Side-chain replacements in a minibinder against a Rap1a immunity protein domain

The surface covered by the binder was a largely helical patch, with aromatic and aliphatic side chains flanked by serines, acidic residues and a short loop. It belonged to a Rap1a immunity protein domain-containing protein from Leisingera sp. ANG-M7, and the binder was a helical minibinder of 67 residues.

Target sequence: MIAAALITACSSAAHANNLTGNDLHRMCNQHEGSDLLNSACAFWVIGAWEGMKWGAASVLFVANEGGSAAQINQDVNLILGTCAPESATWEQQTDVFAKYLADHPETRHDSARSLLLASGREAFPCGGTN

Starting binder: SVDYESMSKEEAAEFMAKRPKEAMKLPPGDPEADKKFFEAKMAFKYYLMKGGGEDEMAKVLAEVIFN

Co-folded model of the target and the binder:
């Protein structure tokens, strides 16, 4: 009992970054009747995309000693392998991810961020060579 | 400007549900989307301060917003 309580307390402290496809499937596809869970889906998807794009951008900034915002954004999309149109709404991009989770139950144990990236690559492949 | 401190817990919960839905219909980078997400985050902060933090779904949302 004491060990279980300590483990639970420790594990509860840390883990938006450790969410899995199962967690996001619950938030994005199985949130029926819960506006809070649906809002959690939206905030997570948006934050995760922004975090991955910022991560790629910071590497490019160091490697290329800066650059314009437009050039960095294009290079970021090519590095991540996903090129959503600028007019694609957050809802559209969230629906793409939710559908990917629904269609790929065998992957849901994997990191939600990996699956988000995979969903973007599937839906919005960058069309050109480079 | 919105007076978040005077919102009831129920009014804050309604803000938290509606503002993200409105923002989701806009593309990334639209300042109106950013504003609506900010308003939802502020309403959620006050929702928690008014005793909303015992709801398991609110705990999930807090992990997403604040971590």
């Amino acid at each position: 009992m004491i060990a279980a309580a300590l483990i639970t307390a420790c594990s509860s402290a840390a883990h938006a970054n450790n969410l899995t496809g199962n967690d996001l499937h619950r938030m994005c596809n199985q949130h029926e009747g819960s506006d809070l869970l649906n809002s959690a889906c939206a905030f997570w998807v948006i934050g995760a995309w922004e975090g991955m794009k910022w991560g790629a951008a910071s590497v490019l900034f160091v490697a290329n000693e800066g650059g314009s915002a437009a050039q960095i954004n294009q290079d970021v999309n090519l590095i991540l392998g996903t090129c959503a149109p600028e007019s694609a709404t957050w809802e559209q991009q969230t629906d793409v991810f939710a559908k990917y989770l629904a269609d790929h139950p065998e992957t849901r144990h994997d990191s939600a961020r990996s699956l988000l990236l995979a969903s973007g690559r599937e839906a919005f492949p960058c069309g050109g060579t480079n | 400007s919105v007076d978040y401190e005077s919102m009831s817990k129920e009014e804050a919960a309604e803000f938290m549900a509606k503002r993200p839905k409105e923002a989701m219909k806009l593309p990334p980078g639209d300042p109106e989307a950013d504003k609506k997400f900010f308003e939802a985050k502020m309403a959620f902060k006050y929702y928690l301060m008014k005793g909303g933090g015992e709801d398991e779904m609110a705990k999930v949302l807090a992990e997403v917003i604040f971590n």

All structures and effects on binding described here were computed, and none was measured. Each design made one replacement in the reference, meaning the best binder so far, and was compared with it. The starting binder served as the first reference.

The first design, A23Y, changed an alanine in binder helix 1 that grazed target W90. It was predicted to underperform the reference by a wide margin. No reliable pose emerged, possibly because a tyrosine ring needed more room than this site offered.

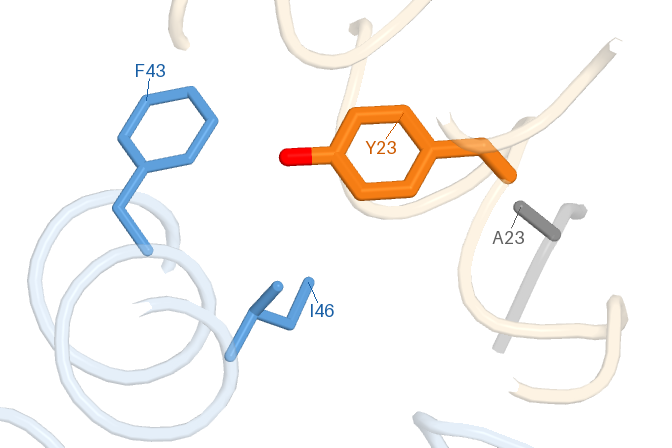
A23Y near target F43 and I46, with the old side chain gray, the new one orange and target residues blue. Only one of the repeated predictions is pictured each time, with dashes for its possible hydrogen bonds; the discussion ignores those that don't recur across predictions.

A58K replaced a helix 3 alanine that lightly touched target L36. The predicted effect on binding was a large loss. The complex could not be modelled with confidence; a long, charged side chain may have been a poor neighbour for the leucine.

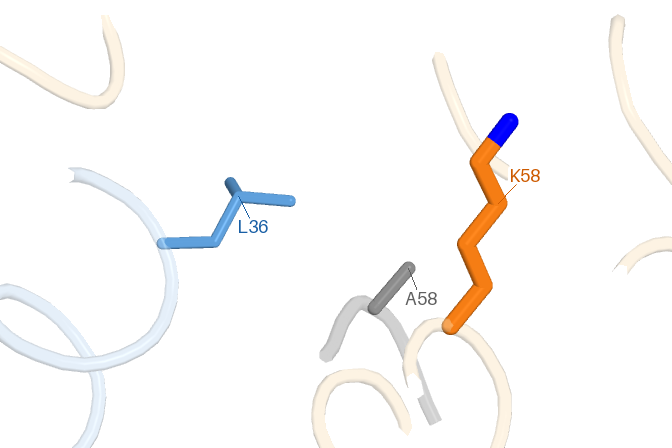
A58K beside target L36, overlaid on the earlier pose.

M57F altered the adjacent methionine, which rested against target L36 and L37. In this variant, the predicted association was weaker than in the reference. Its placement was uncertain, and a rigid ring perhaps fitted less easily than the flexible methionine.

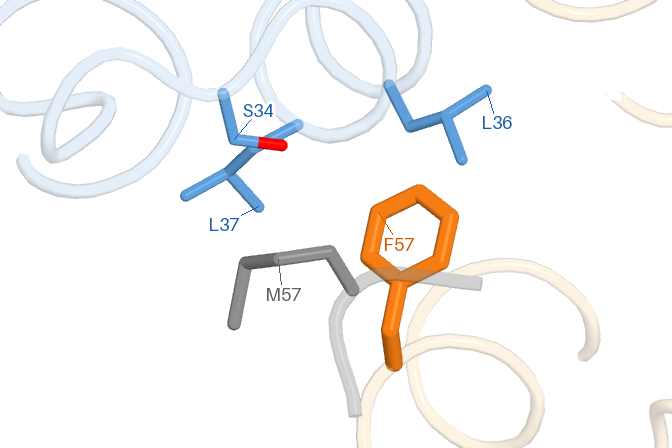
M57F with target S34, L36 and L37.

K41I exchanged a helix 2 lysine that lay against target F43. The computed result was a major setback, with no dependable pose. Lysine can lay its methylene groups along an aromatic ring while keeping its charge in water, which the shorter, branched isoleucine presumably could not imitate.

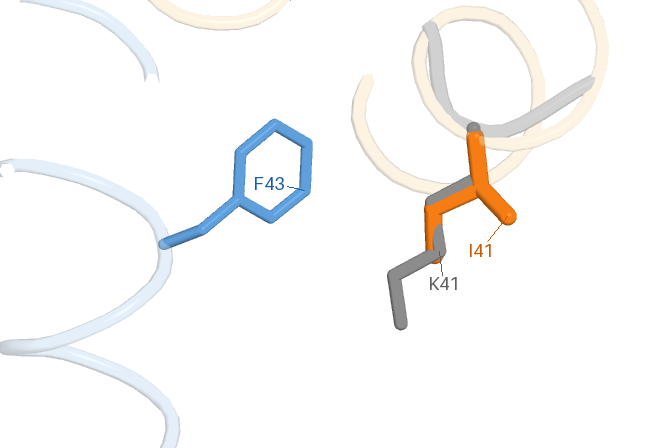
K41I beside target F43, overlaid on the earlier pose.

A17F changed a helix 1 alanine in contact with target D35. This design was predicted to outperform the reference. The phenylalanine kept that contact and reached target L36 and S39, probably covering surface that a methyl group had left exposed. Among other adjustments, binder M24 gained contact with target I46 and binder L61 with target L36, while binder P20 lost target S39. A17F was carried forward.

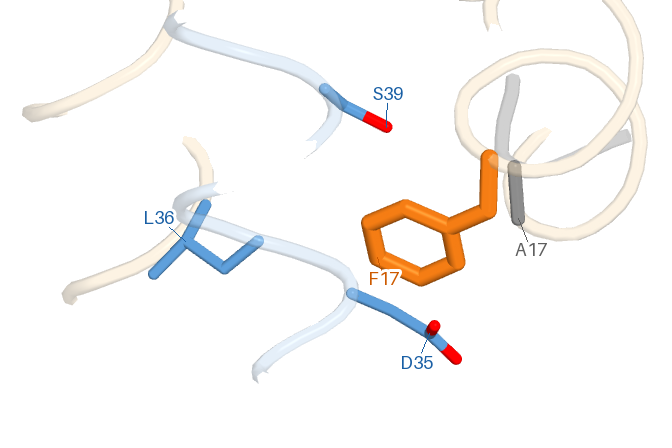
A17F with target D35, L36 and S39, the old binder overlaid on the new pose.

L61K replaced a helix 3 leucine nestled among target L36, S39, A40 and F43. The prediction was a large loss of binding, and no convincing pose was found. The likely cost was burying a charge in mostly nonpolar surroundings.

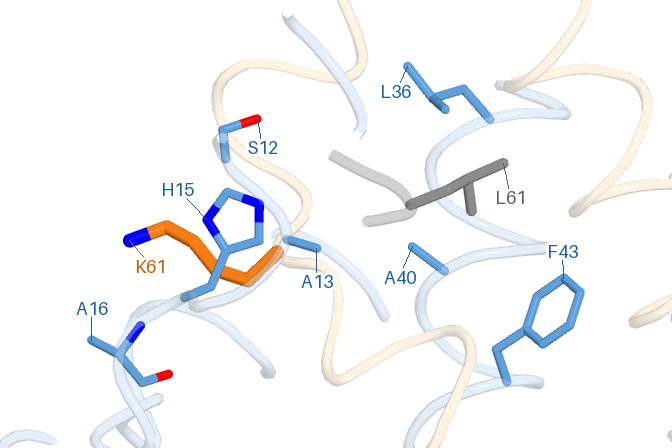
L61K near target L36, A40 and F43, overlaid on the earlier pose.

P28L altered a proline in the loop after helix 1, where it leaned on target W90. Binding was modelled as weaker than in the reference. The leucine touched target A88, W90 and Q93 and formed a backbone hydrogen bond with A88, but the binder shifted. Binder M24, K25 and L61 lost packing against target I46, E91 and F43, respectively, which apparently outweighed the local gains.

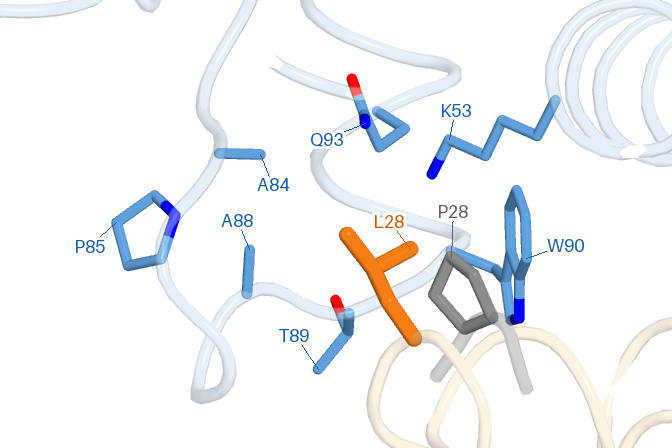
P28L with target A88, T89, W90 and Q93.

F37E exchanged the helix 2 phenylalanine that covered target F43, I46 and G47. The computed outcome was a severe setback, leaving the pose unresolved. Glutamate probably failed to cover this hydrophobic patch, and its charge may also have been unwelcome near target E50.

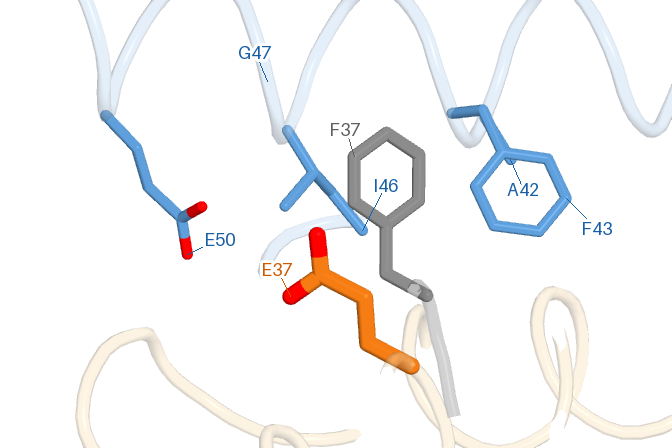
F37E with target F43, I46, G47 and E50.

E63R reversed the charge of a helix 3 residue that just brushed target H15 and L19. The design was predicted to fall short of the reference. Arginine formed a hydrogen bond to the backbone of target A16, while binder K25 lost its packing on target E91. These contacts did not clearly explain the result.

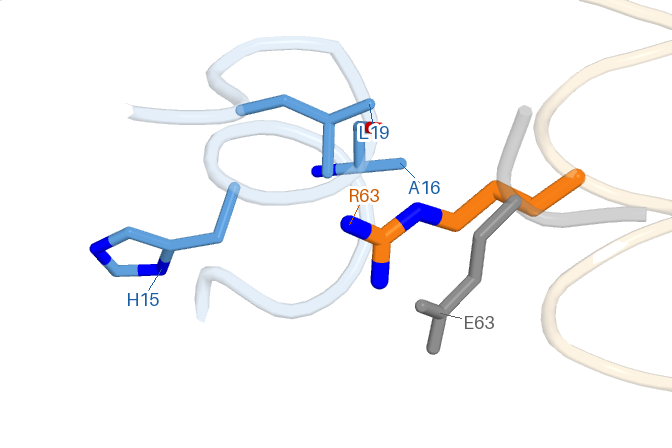
E63R with target H15, A16 and L19.

L26P replaced a loop leucine whose backbone was hydrogen bonded to that of target W90. A large loss of binding was predicted, without a trustworthy pose. Proline lacks an amide hydrogen and restricts the main chain, and either property could have disrupted the pairing.

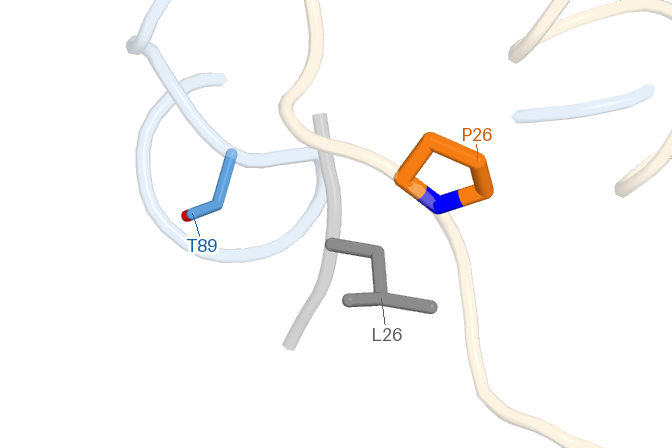
L26P near target T89, overlaid on the earlier pose.

E54L changed a glutamate in the loop before helix 3 that had no persistent contact with the target. The modelled association was much weaker than in the reference, and the binder could not be placed reliably. The contacts offered no explanation.

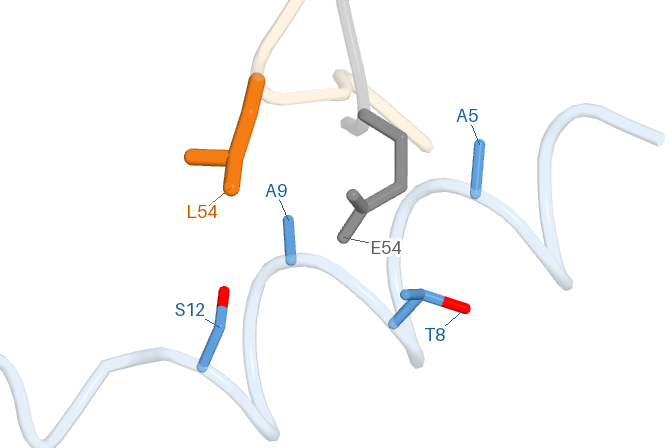
E54L near target A5, T8, A9 and S12, overlaid on the earlier pose.

F66Y added a hydroxyl group to a helix 3 phenylalanine that also lacked a steady target contact. The change was computed to be roughly neutral. Tyrosine likewise stayed clear of the target, consistent with the small effect, and the reference was kept.

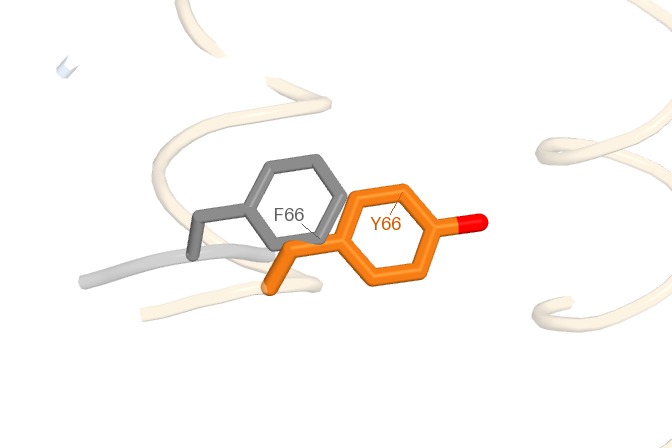
F66Y, with the old binder overlaid on the new pose and no target residue close enough to be drawn.

F17H revisited the helix 1 phenylalanine lying across target D35, L36 and S39. It was predicted to perform far below the reference. Histidine retained D35 and L36 but lost S39. Taken with the earlier alanine, this suggested that the site favored a large nonpolar surface, which a smaller, polar ring did not supply.

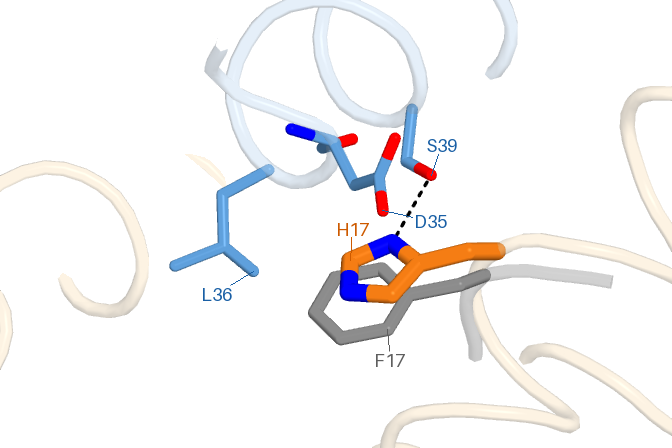
F17H with target D35, L36 and S39.

K41E returned to the helix 2 lysine resting on target F43. The predicted effect was a loss of binding. Glutamate only skimmed the ring. Both replacements tried here were shorter than lysine and lacked its positive charge, so reach, charge or both may have mattered.

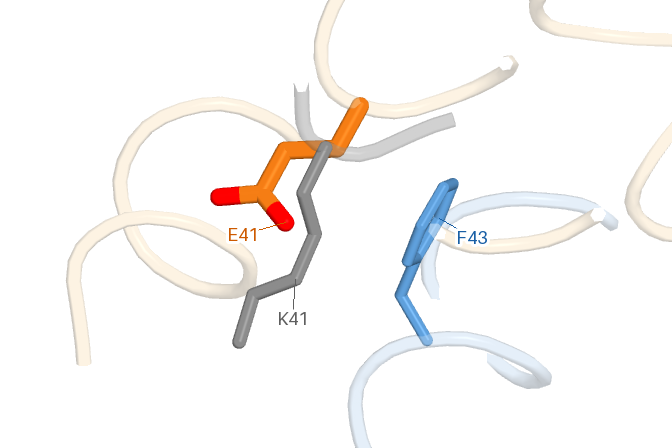
K41E beside target F43.

M24I altered a helix 1 methionine that fitted among target A42, I46, W90, E91 and T94 and made a backbone hydrogen bond with E91. Predicted binding was far weaker than in the reference, and no firm pose was obtained. Although similarly hydrophobic, isoleucine branches near the backbone and probably could not follow methionine into this recess.

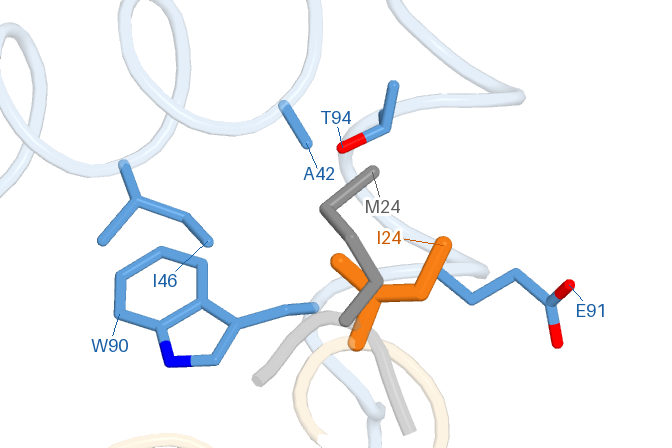
M24I with target A42, I46, W90, E91 and T94.

M57D replaced the helix 3 methionine, which in the current reference contacted target L36. The computed result was an improvement. Aspartate formed a hydrogen bond with target S34 and touched L36 and L37. Binder V60 gained packing on target M27 and L37, and binder M24 gained a backbone hydrogen bond with target W90. In exchange, binder M16 lost its hydrogen bond to target S39, and binder M24 and K25 lost packing on target I46 and E91. A short polar group seemed to suit this site better than methionine or phenylalanine, and M57D joined A17F in the reference.

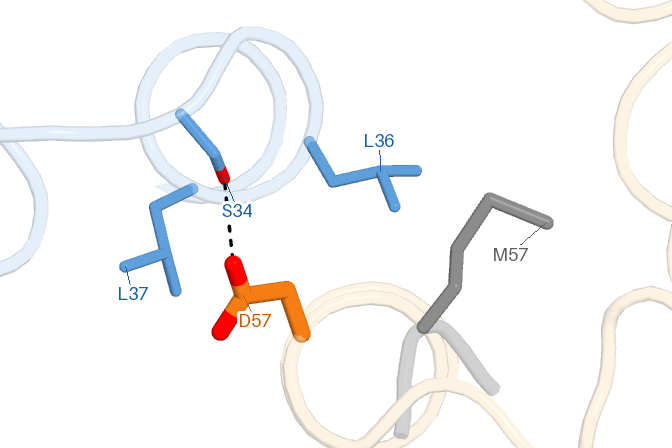
M57D with target S34, L36 and L37.

P20L changed a helix 1 proline that touched target F43. This design was predicted to outperform the reference by a wide margin. Leucine kept F43 and extended to target S39 and A42, probably filling space beside the aromatic ring that proline could not reach. P20L was also carried forward.

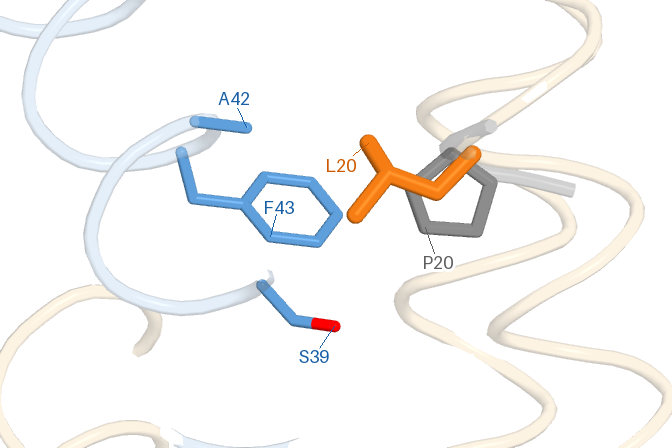
P20L with target S39, A42 and F43.

V64M lengthened a helix 3 valine that sat against target F43 and W44. Essentially no change in binding was predicted. Methionine kept W44 and reached target A16, L19, M27 and A40, but gave up F43. Binder M24 lost target T94, binder F37 lost target F43, and binder D34 came close to the like-charged target E50. The gains and losses apparently cancelled, and valine was retained.

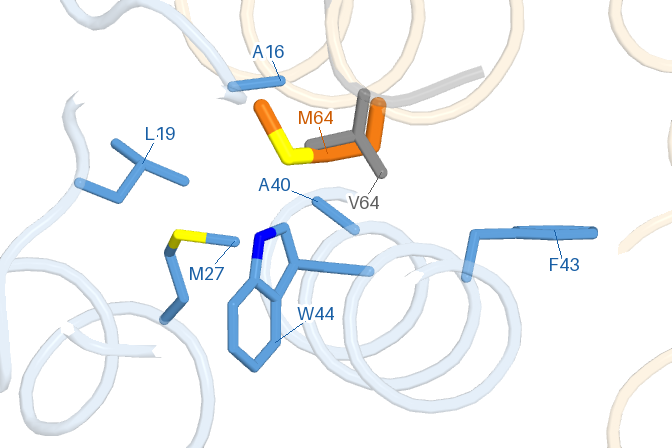
V64M with target A16, L19, M27, A40, F43 and W44.

The best design overall therefore combined A17F, P20L and M57D. It was predicted to bind far better than the starting binder, and its interface was modelled with confidence.

Final binder: SVDYESMSKEEAAEFMFKRLKEAMKLPPGDPEADKKFFEAKMAFKYYLMKGGGEDEDAKVLAEVIFN

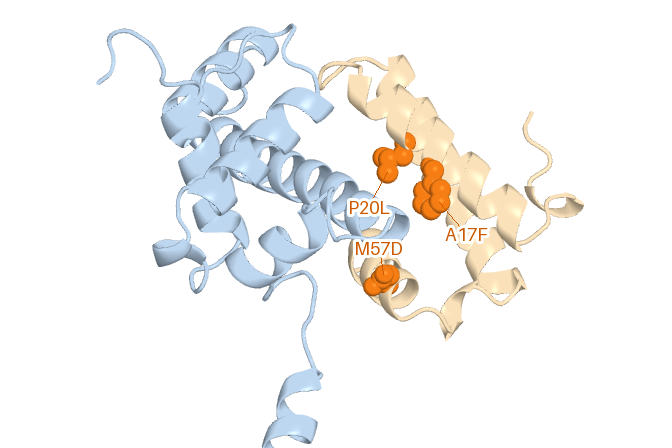
The final complex, with the target pale blue, the binder pale orange and the side chains that differ from the start as orange spheres.

The predictions favored a binder that enclosed target F43 and its neighbours with well-fitted nonpolar groups. Binder L20, F37, V64 and I65 surrounded that ring, together with the long side chain of K41, while L61 lay against target S39 and A40. Position 17 favored phenylalanine over target D35 and L36, and position 57 favored a short hydrogen bond acceptor for target S34, with binder V60 packing nearby. Around target W90 and E91, the models favored flexible methionine at binder position 24, backbone pairing through positions 24 and 26, and proline at 28. Binder K25 added a salt bridge to target E91.

The predictions argued against charges at the hydrophobic binder positions 37 and 61, shorter replacements at 41, branching at 24, proline at 26, and histidine at 17. They also disfavored tyrosine at 23, lysine at 58, phenylalanine at 57, leucine at 54 and arginine at 63. Reaching more of the target was not enough in itself: added contacts were favored when they left the packing around target F43 and W90 largely intact.